The target was a bacterial acyl-CoA thioesterase.

Target sequence: METPQTVVSLEELVLPALANHHGTLFAGQGLQLMAKAAYLAARAHARRDIVMAGVKSVDFLRPVPVGHTLTLRAQVVRSGRASMTVRVLGSSAAVAQPAQEVLQGEFELVAIDADGRPATIQRDQQDKENTHEQSH

Starting minibinder sequence: SKKEKEVAKLIKEIEKLFKELKKAMKAKDDKAFLKTLKKLMKAQKELFEAMKEAMVKFMMKYGKEHGAPHGFFLGALSN

The predicted pose of the binder on its target:
Amino acid sequence: METPQTVVSLEELVLPALANHHGTLFAGQGLQLMAKAAYLAARAHARRDIVMAGVKSVDFLRPVPVGHTLTLRAQVVRSGRASMTVRVLGSSAAVAQPAQEVLQGEFELVAIDADGRPATIQRDQQDKENTHEQSH
Amino acid sequence: SKKEKEVAKLIKEIEKLFKELKKAMKAKDDKAFLKTLKKLMKAQKELFEAMKEAMVKFMMKYGKEHGAPHGFFLGALSN
Repeated sequence: METPQTVVSLEELVLPALANHHGTLFAGQGLQLMAKAAYLAARAHARRDIVMAGVKSVDFLRPVPVGHTLTLRAQVVRSGRASMTVRVLGSSAAVAQPAQEVLQGEFELVAIDADGRPATIQRDQQDKENTHEQSH
Repeated sequence: SKKEKEVAKLIKEIEKLFKELKKAMKAKDDKAFLKTLKKLMKAQKELFEAMKEAMVKFMMKYGKEHGAPHGFFLGALSN
């Protein structure tokens, strides 16, 4: 039986506000967009509030000119009790051109409770309610 | 207390690196941003390996203090 995978896809048009002084996507904006996609994927997977604990890796492979589209796909590739690793792949295309891989990263995210402490991921809400498992 | 000293040192270094990263962000300086980011990633990895809960607590506290309650990269970088 195949387990559903949580994938978040975001699209962005690279406008001048997102660009460096050379007319290409500023690396800081690229990182922020990847982190947003990673956060959303982790939140959807964990069904809890999320804090980003760090950037495990990031590669800026090609410049992304203003006017190109940027597509970010984020997927949880490892999860523990409360922690997750999310992989983000970014591709970009000019109008009517094939997409090219332009950035990638891996992020560490942690599910948290209302007190801000690490909390167990709630992927199987239905099954947990039926098991009468309680933790104090 | 050897582990506690290591964690405190790493937290201080990470705070310094976040300040440098914010400067590079405001200047839209790709080279400075990437150079600082590499140092930050190394320091974060070291802190995470030394004490995982310390890293989570730091990222939440620092984020809240700088208007980014879900972590610096989600809030502060958007400005």

Nothing was measured in a lab: both the structures and the effects of mutations were computer predictions.

The first variant put valine in place of Phe33, a residue in the binder's second helix that lay against the target's Phe26, Ala27, Gly28 and Leu31. Predicted affinity fell sharply, and the starting design remained the reference, the best design so far. The model could no longer place the binder with confidence. Valine was probably too small to fill the space left by the aromatic ring.

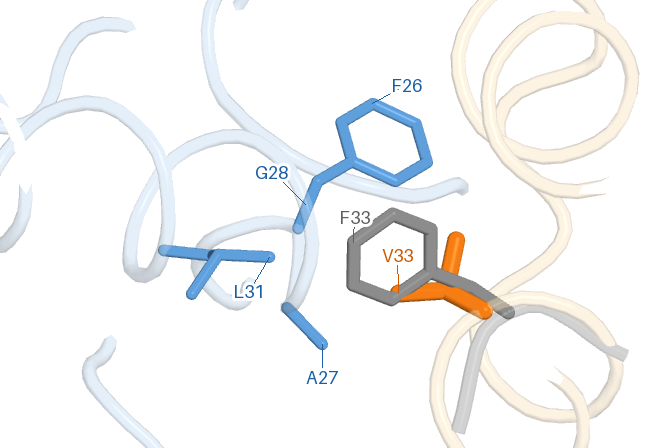
Valine in place of binder Phe33 near target Phe26, Ala27, Gly28 and Leu31, with the old side chain gray, the new one orange and target residues blue. The close-ups each come from a single predicted structure, whose polar contacts are dashed; the discussion ignores those that don't recur across predictions.

Next came leucine in place of Lys28, a binder loop residue that hydrogen-bonded to the backbone of target Ala17 and touched Phe26. Predicted affinity held steady, and the mutation was not kept. Leucine rested on target His21 and Phe26, so nonpolar contact may have made up for the lost hydrogen bond.

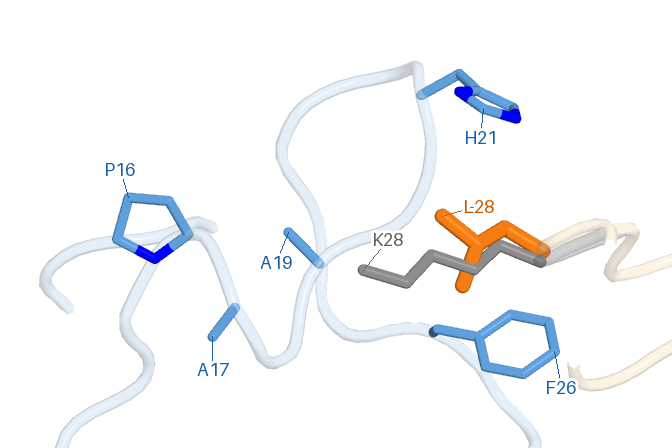
Leucine in place of binder Lys28, with target Ala17, His21 and Phe26.

Back in the second helix, phenylalanine went in place of Leu37, which touched target Leu31. By the model, this variant was about as likely to bind as the reference, which stayed. The ring kept Leu31 and reached target Val55 and Val58, while binder Met41 lost its hold on Val55. The larger side chain seemed to redistribute the packing without improving it.

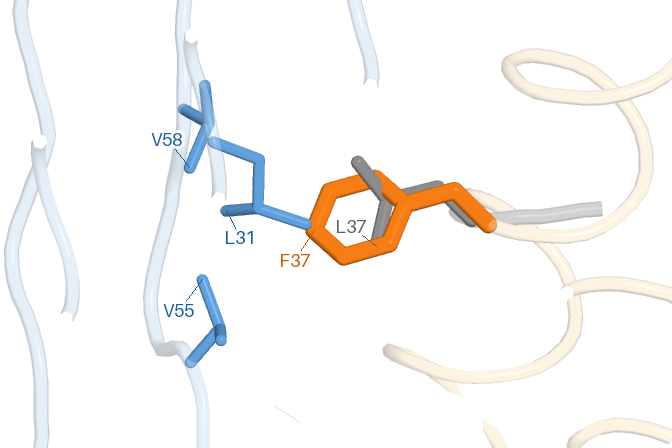
Phenylalanine in place of binder Leu37, with target Leu31, Val55 and Val58.

In the third helix, methionine was tried in place of Val56, which sat against target Val51 and Val110. The mutation was predicted to weaken binding and was dropped. Methionine kept Val110 but traded Val51 for target Pro118. A compact, branched side chain may suit these strand residues better than a long, flexible one.

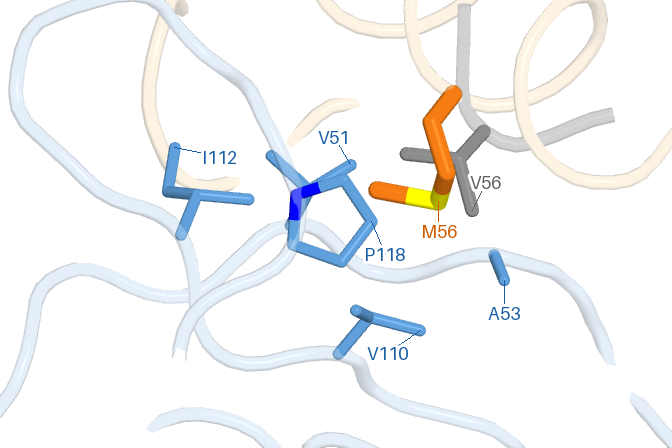
Methionine in place of binder Val56, with target Val51, Val110 and Pro118.

Another variant had glutamate in place of Asp30, a second-helix residue that touched target Phe26 and hydrogen-bonded to the target's Asn20 and Ala27 backbone. Predicted affinity hardly moved, so aspartate stayed. Glutamate lost the Asn20 bond but kept the other interactions, and binder Lys28 gained a bond to the backbone of target Ala19, perhaps evening out the exchange.

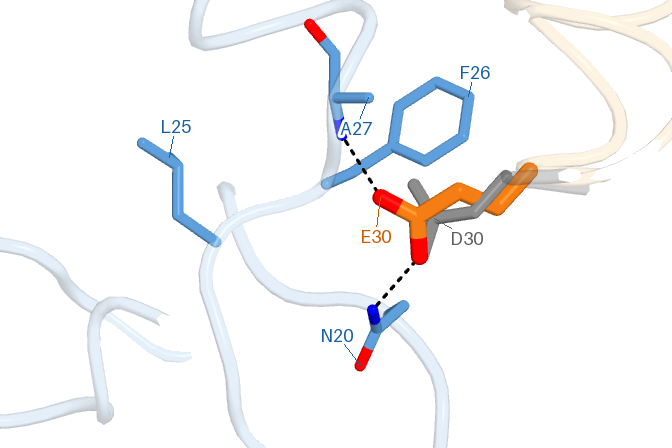
Glutamate in place of binder Asp30, with target Asn20, Phe26 and Ala27.

In the fourth helix, methionine went in place of Phe73, which contacted target Leu31 and Met52. This was computed to be neutral, and the reference was unchanged. Methionine held both contacts and added target Ala35, suggesting that a flexible hydrophobic chain could do the ring's job here.

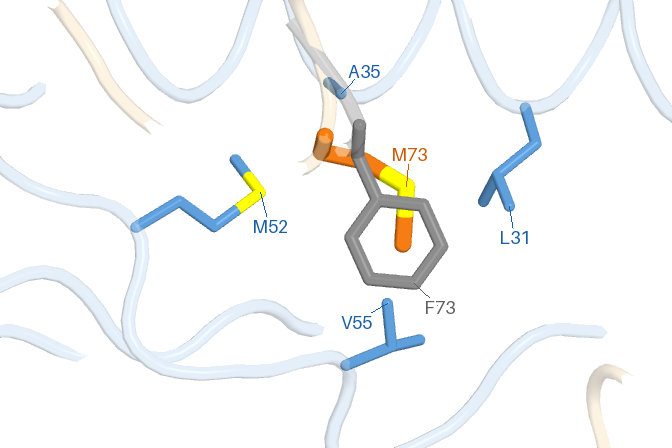
Methionine in place of binder Phe73, with target Leu31, Ala35 and Met52.

Valine was then put in place of His70, a binder loop residue hydrogen-bonded to the backbone of target Ile50. Predicted affinity was about the same, and histidine was retained. Valine leaned on target Tyr39 instead, and binder Leu74 picked up target Lys36. The hydrogen bond appeared to be replaceable.

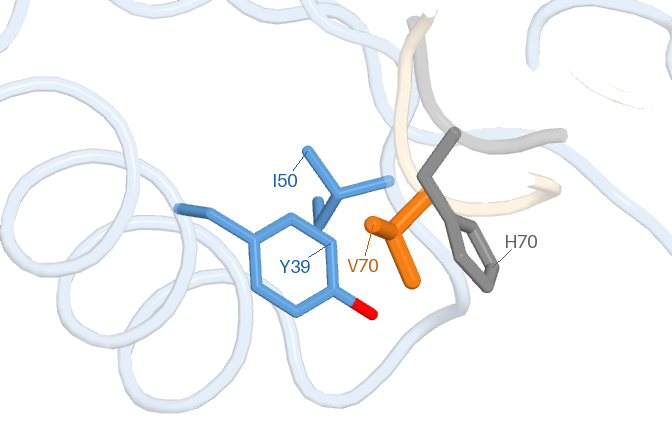
Valine in place of binder His70, with target Tyr39 and Ile50.

One variant combined leucine in place of Phe18 in the first helix with serine in place of Met55 and arginine in place of Met60 in the third. Phe18 had no consistent target contact, Met55 grazed target Ala53, and Met60 lay on target Val51, Ile112 and Gly116. Predicted affinity decreased steeply, and the set was discarded. None of the new residues engaged the target consistently, and binder Val56 lost target Val110. Putting charged arginine on a largely nonpolar patch was a plausible cause, though it was not tested alone.

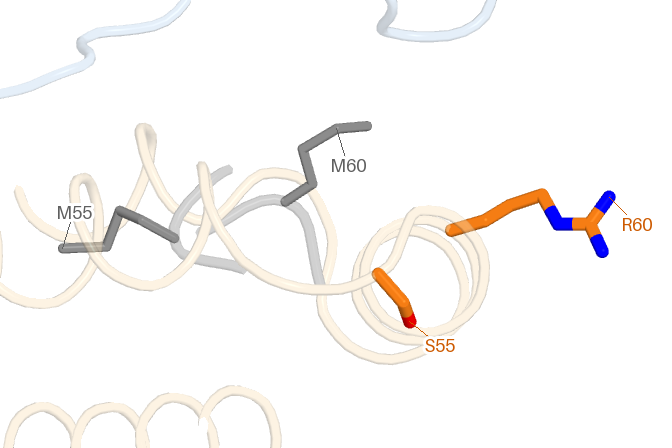
Arginine in place of binder Met60 and serine in place of Met55, with the old binder laid onto the new pose.

Methionine in place of Leu74 changed a fourth-helix residue that touched target Ala35 and Tyr39. The model saw no real difference in binding, and leucine stayed. Methionine found no lasting partner on the target, which suggested that leucine's contacts were not essential in this design.

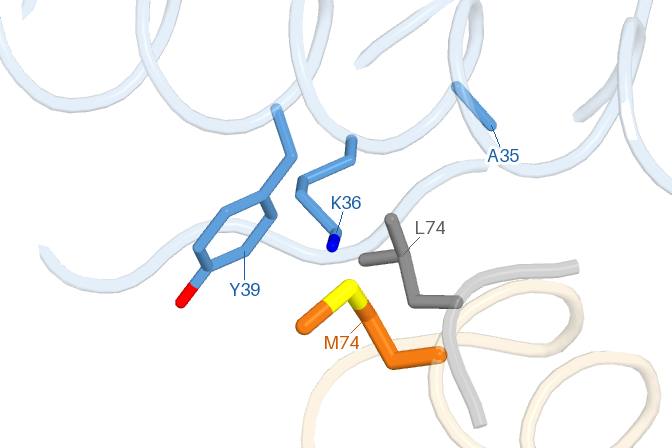
Methionine in place of binder Leu74, with target Ala35, Lys36 and Tyr39.

The loop was revisited with isoleucine in place of His70, again replacing the residue bonded to the backbone of target Ile50. Predicted affinity fell, so the reference stood. Isoleucine only brushed target Tyr39 and Met52. It apparently gave up the hydrogen bond without settling against Tyr39 as the smaller valine had.

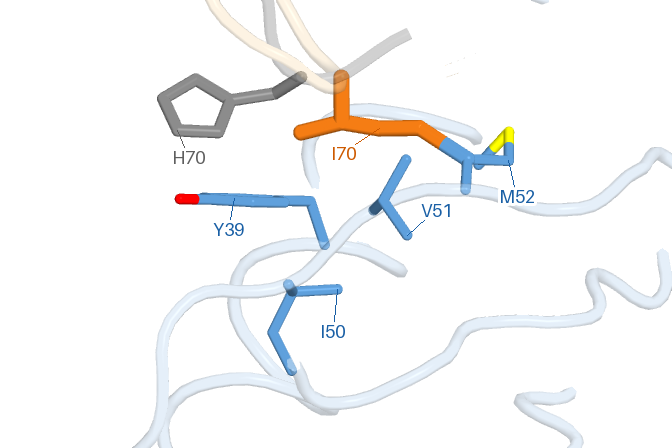
Isoleucine in place of binder His70, with target Tyr39, Ile50 and Met52.

The next variant had tyrosine in place of Asp30, tyrosine in place of Leu37 and leucine in place of Met55. On the target, Asp30 had engaged Asn20, Phe26 and Ala27, Leu37 had touched Leu31, and Met55 had just reached Ala53. The combination was computed to be strongly unfavorable and was set aside. No reliable binding arrangement emerged. Losing aspartate's hydrogen bonds or burying a hydroxyl at position 37 could have been responsible, but the effects could not be separated.

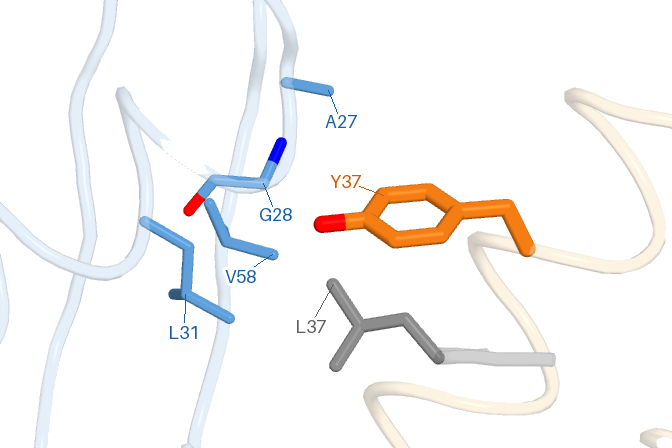
Tyrosine in place of binder Leu37, laid onto the earlier design's pose, with target Ala27, Gly28, Leu31 and Val58.

Tyrosine was also tried in place of Met60, the third-helix residue lying on target Val51, Ile112 and Gly116. Predicted affinity rose, and this variant became the reference. Tyrosine kept those contacts, added target Asp115 and hydrogen-bonded to the backbone of target Ala114, while binder Val56 gained target Pro118. The ring probably covered the nonpolar patch while the hydroxyl reached the loop at its edge.

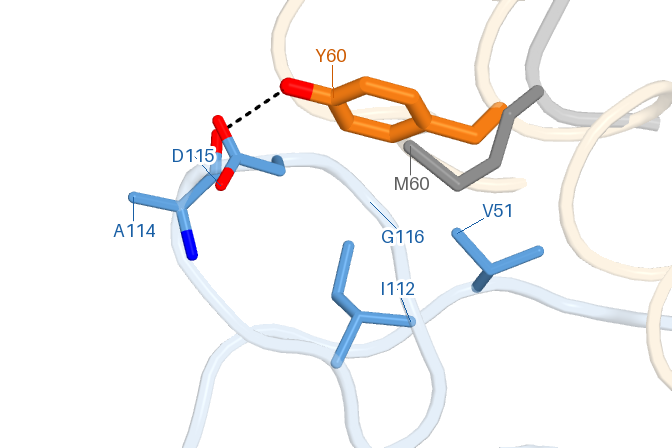
Tyrosine in place of binder Met60, with target Val51, Ile112, Ala114, Asp115 and Gly116.

On that background came valine in place of Ala27 in the binder's first helix, aspartate in place of Glu53 in the third, and valine in place of Phe72 in a loop. The alanine's backbone had bonded to target His21, Glu53 had touched target Pro118, and Phe72 had rested on target Tyr39. Predicted affinity stayed level, and none was kept. Neither valine held a steady contact, aspartate only skimmed Pro118, and binder Tyr60 lost target Val51. Binder Met59 gained target Ala53, but the contacts did not clearly explain why the losses cost so little.

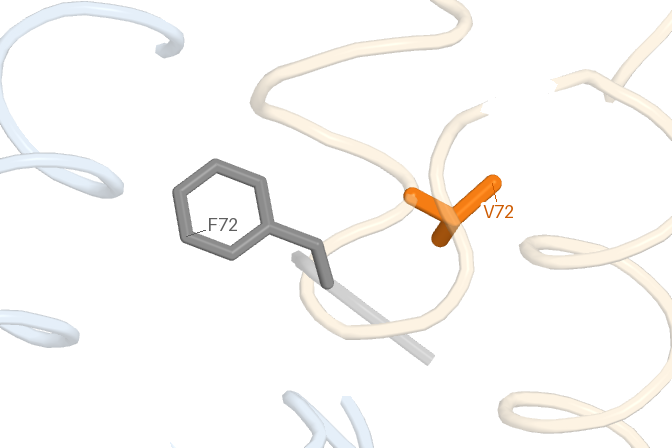
Valine in place of binder Phe72, with the old binder laid onto the new pose.

Methionine then went in place of His70, which in this reference made only glancing contact with target Asp49, Ile50, Val51 and Ile112. The mutation was predicted to leave binding much as it was, and was not adopted. Methionine lay against target Tyr39, as valine had at this position, apparently another even trade.

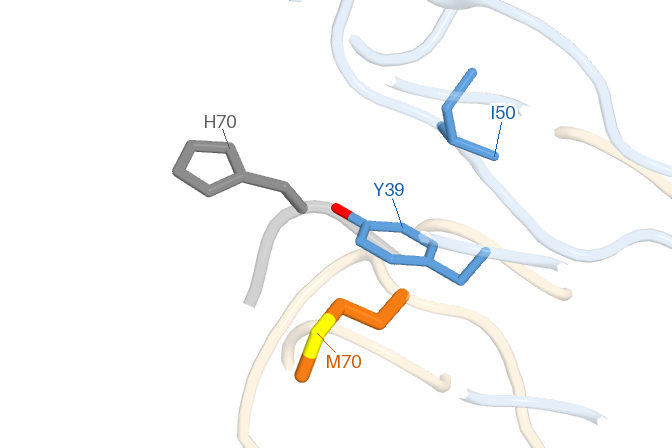
Methionine in place of binder His70, with target Tyr39 and Ile50 and the old binder laid onto the new pose.

In the same loop, asparagine was put in place of Phe72, whose ring sat on target Tyr39. This was predicted to strengthen binding, and Asn72 joined Tyr60 in the reference. Asparagine itself only grazed target Ala35, Lys36 and Met52. However, binder His70 now met Tyr39 and the backbone of binder Leu74 bonded to target Gln32, although binder Glu53 lost target Pro118. The benefit may have been indirect, with a small polar residue letting its neighbors settle differently.

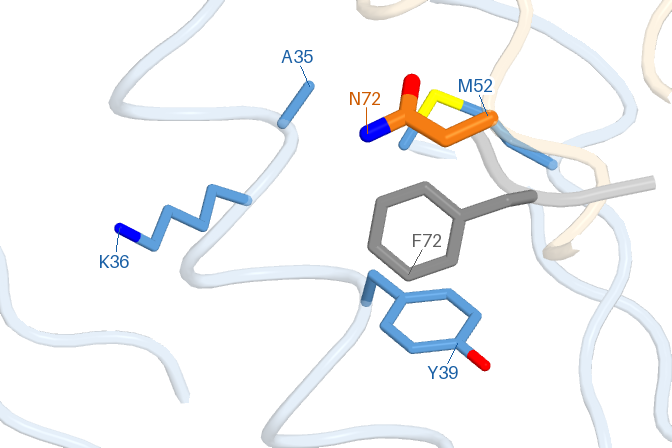
Asparagine in place of binder Phe72, with target Ala35, Lys36, Tyr39 and Met52.

Methionine was tried again in place of His70, now that the histidine rested on target Tyr39. Predicted affinity decreased, and the reference was retained. Methionine also touched Tyr39, and binder Phe73 gained target Leu31 and Val55. But hydrogen bonds disappeared from binder Gln44 to the target's Val55 backbone, and from binder Leu74 and Ser78 to target Gln32. Those losses may have outweighed the added packing.

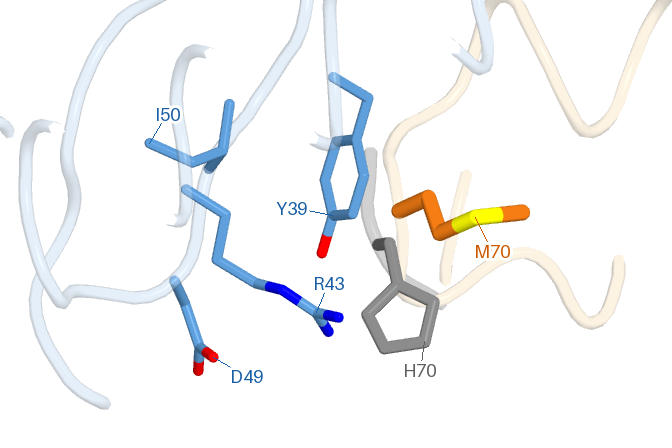
Methionine in place of binder His70, with target Tyr39, Arg43, Asp49 and Ile50.

Another combination put leucine in place of Met25 in the first helix, phenylalanine in place of Leu37 and lysine in place of Phe73. Met25 had covered target Phe26, Gly28 and Gln32, Leu37 had touched target Leu31, and Phe73 had lain on target Met52 and Gly54. By the model, this variant was far less likely to bind, and it was dropped. The binder's position on the target became uncertain. Since Phe37 had been tolerated earlier, the likelier causes were lysine's charge on a nonpolar surface or leucine's branched shape, though neither was isolated.

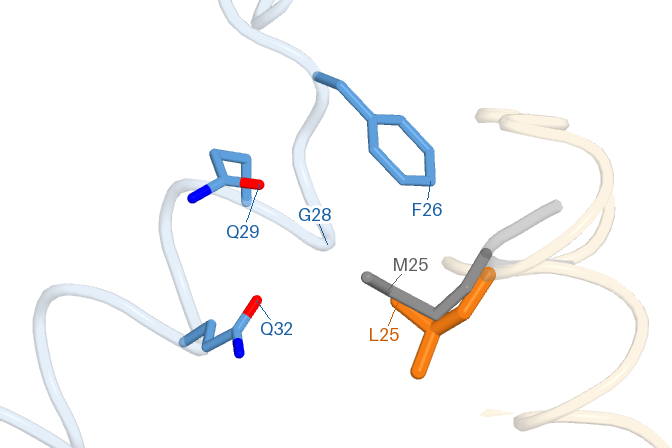
Leucine in place of binder Met25, with target Phe26, Gly28, Gln29 and Gln32.

A further variant carried aspartate in place of Met51, serine in place of Met55 and methionine in place of His70. Met51, in a binder loop, had no regular target partner, while Met55 touched target Ala53 and His70 touched target Tyr39. Predicted affinity increased, and all three mutations were kept. Asp51 made no steady contact, Ser55 only just reached Ala53, and Met70 stayed on Tyr39. Elsewhere, binder Phe48 gained target Ala53 and Val110 and binder Val56 gained target Val51, while Tyr60 lost target Asp115. Shrinking residue 55 may have made room for Phe48, but no single mutation could be credited. Met70 alone had been computed to be unfavorable against the same reference, so its effect may have depended on its companions or been outweighed by them.

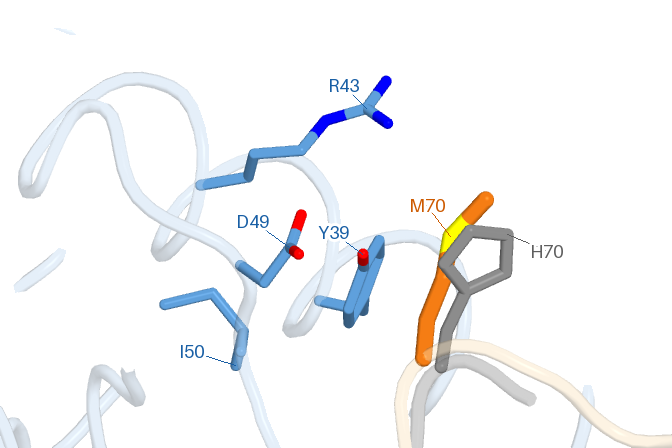
Methionine in place of binder His70 within the triple variant, with target Tyr39, Arg43, Asp49 and Ile50.

That variant was the best overall. With Asp51, Ser55, Tyr60, Met70 and Asn72, it had a confidently modelled interface and far higher predicted affinity than the starting design.

Final sequence: SKKEKEVAKLIKEIEKLFKELKKAMKAKDDKAFLKTLKKLMKAQKELFEADKEASVKFMYKYGKEHGAPMGNFLGALSN

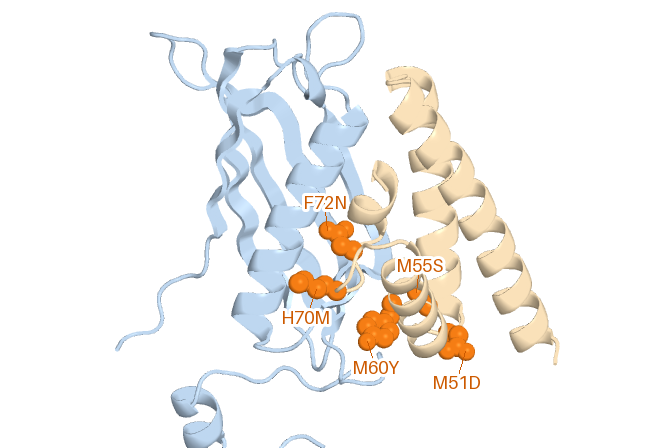
The whole final complex, with the target pale blue, the binder pale orange and the side chains that differ from the start as orange spheres.

For this target, the predictions favored hydrophobic anchors edged with hydrogen bonds. The clearest were a large ring at binder position 33, against the target's Phe26 to Leu31 stretch, and tyrosine at position 60, on target Val51, Ile112 and Gly116. Beside that tyrosine, compact valine was preferred to methionine at position 56. Binder position 37 accepted leucine or phenylalanine, position 73 phenylalanine or methionine, and position 30 either acidic residue.

In the binder loop near target Tyr39, the model preferred asparagine to phenylalanine at position 72, while the best choice at 70 depended on its surroundings. Hydrogen bonds from the binder's fourth helix to target Gln32 looked worth preserving. The predictions argued against shrinking Phe33 or putting isoleucine at 70. More tentatively, because these mutations came only in combinations, they also argued against positive charges at 60 and 73 and tyrosines at 30 and 37.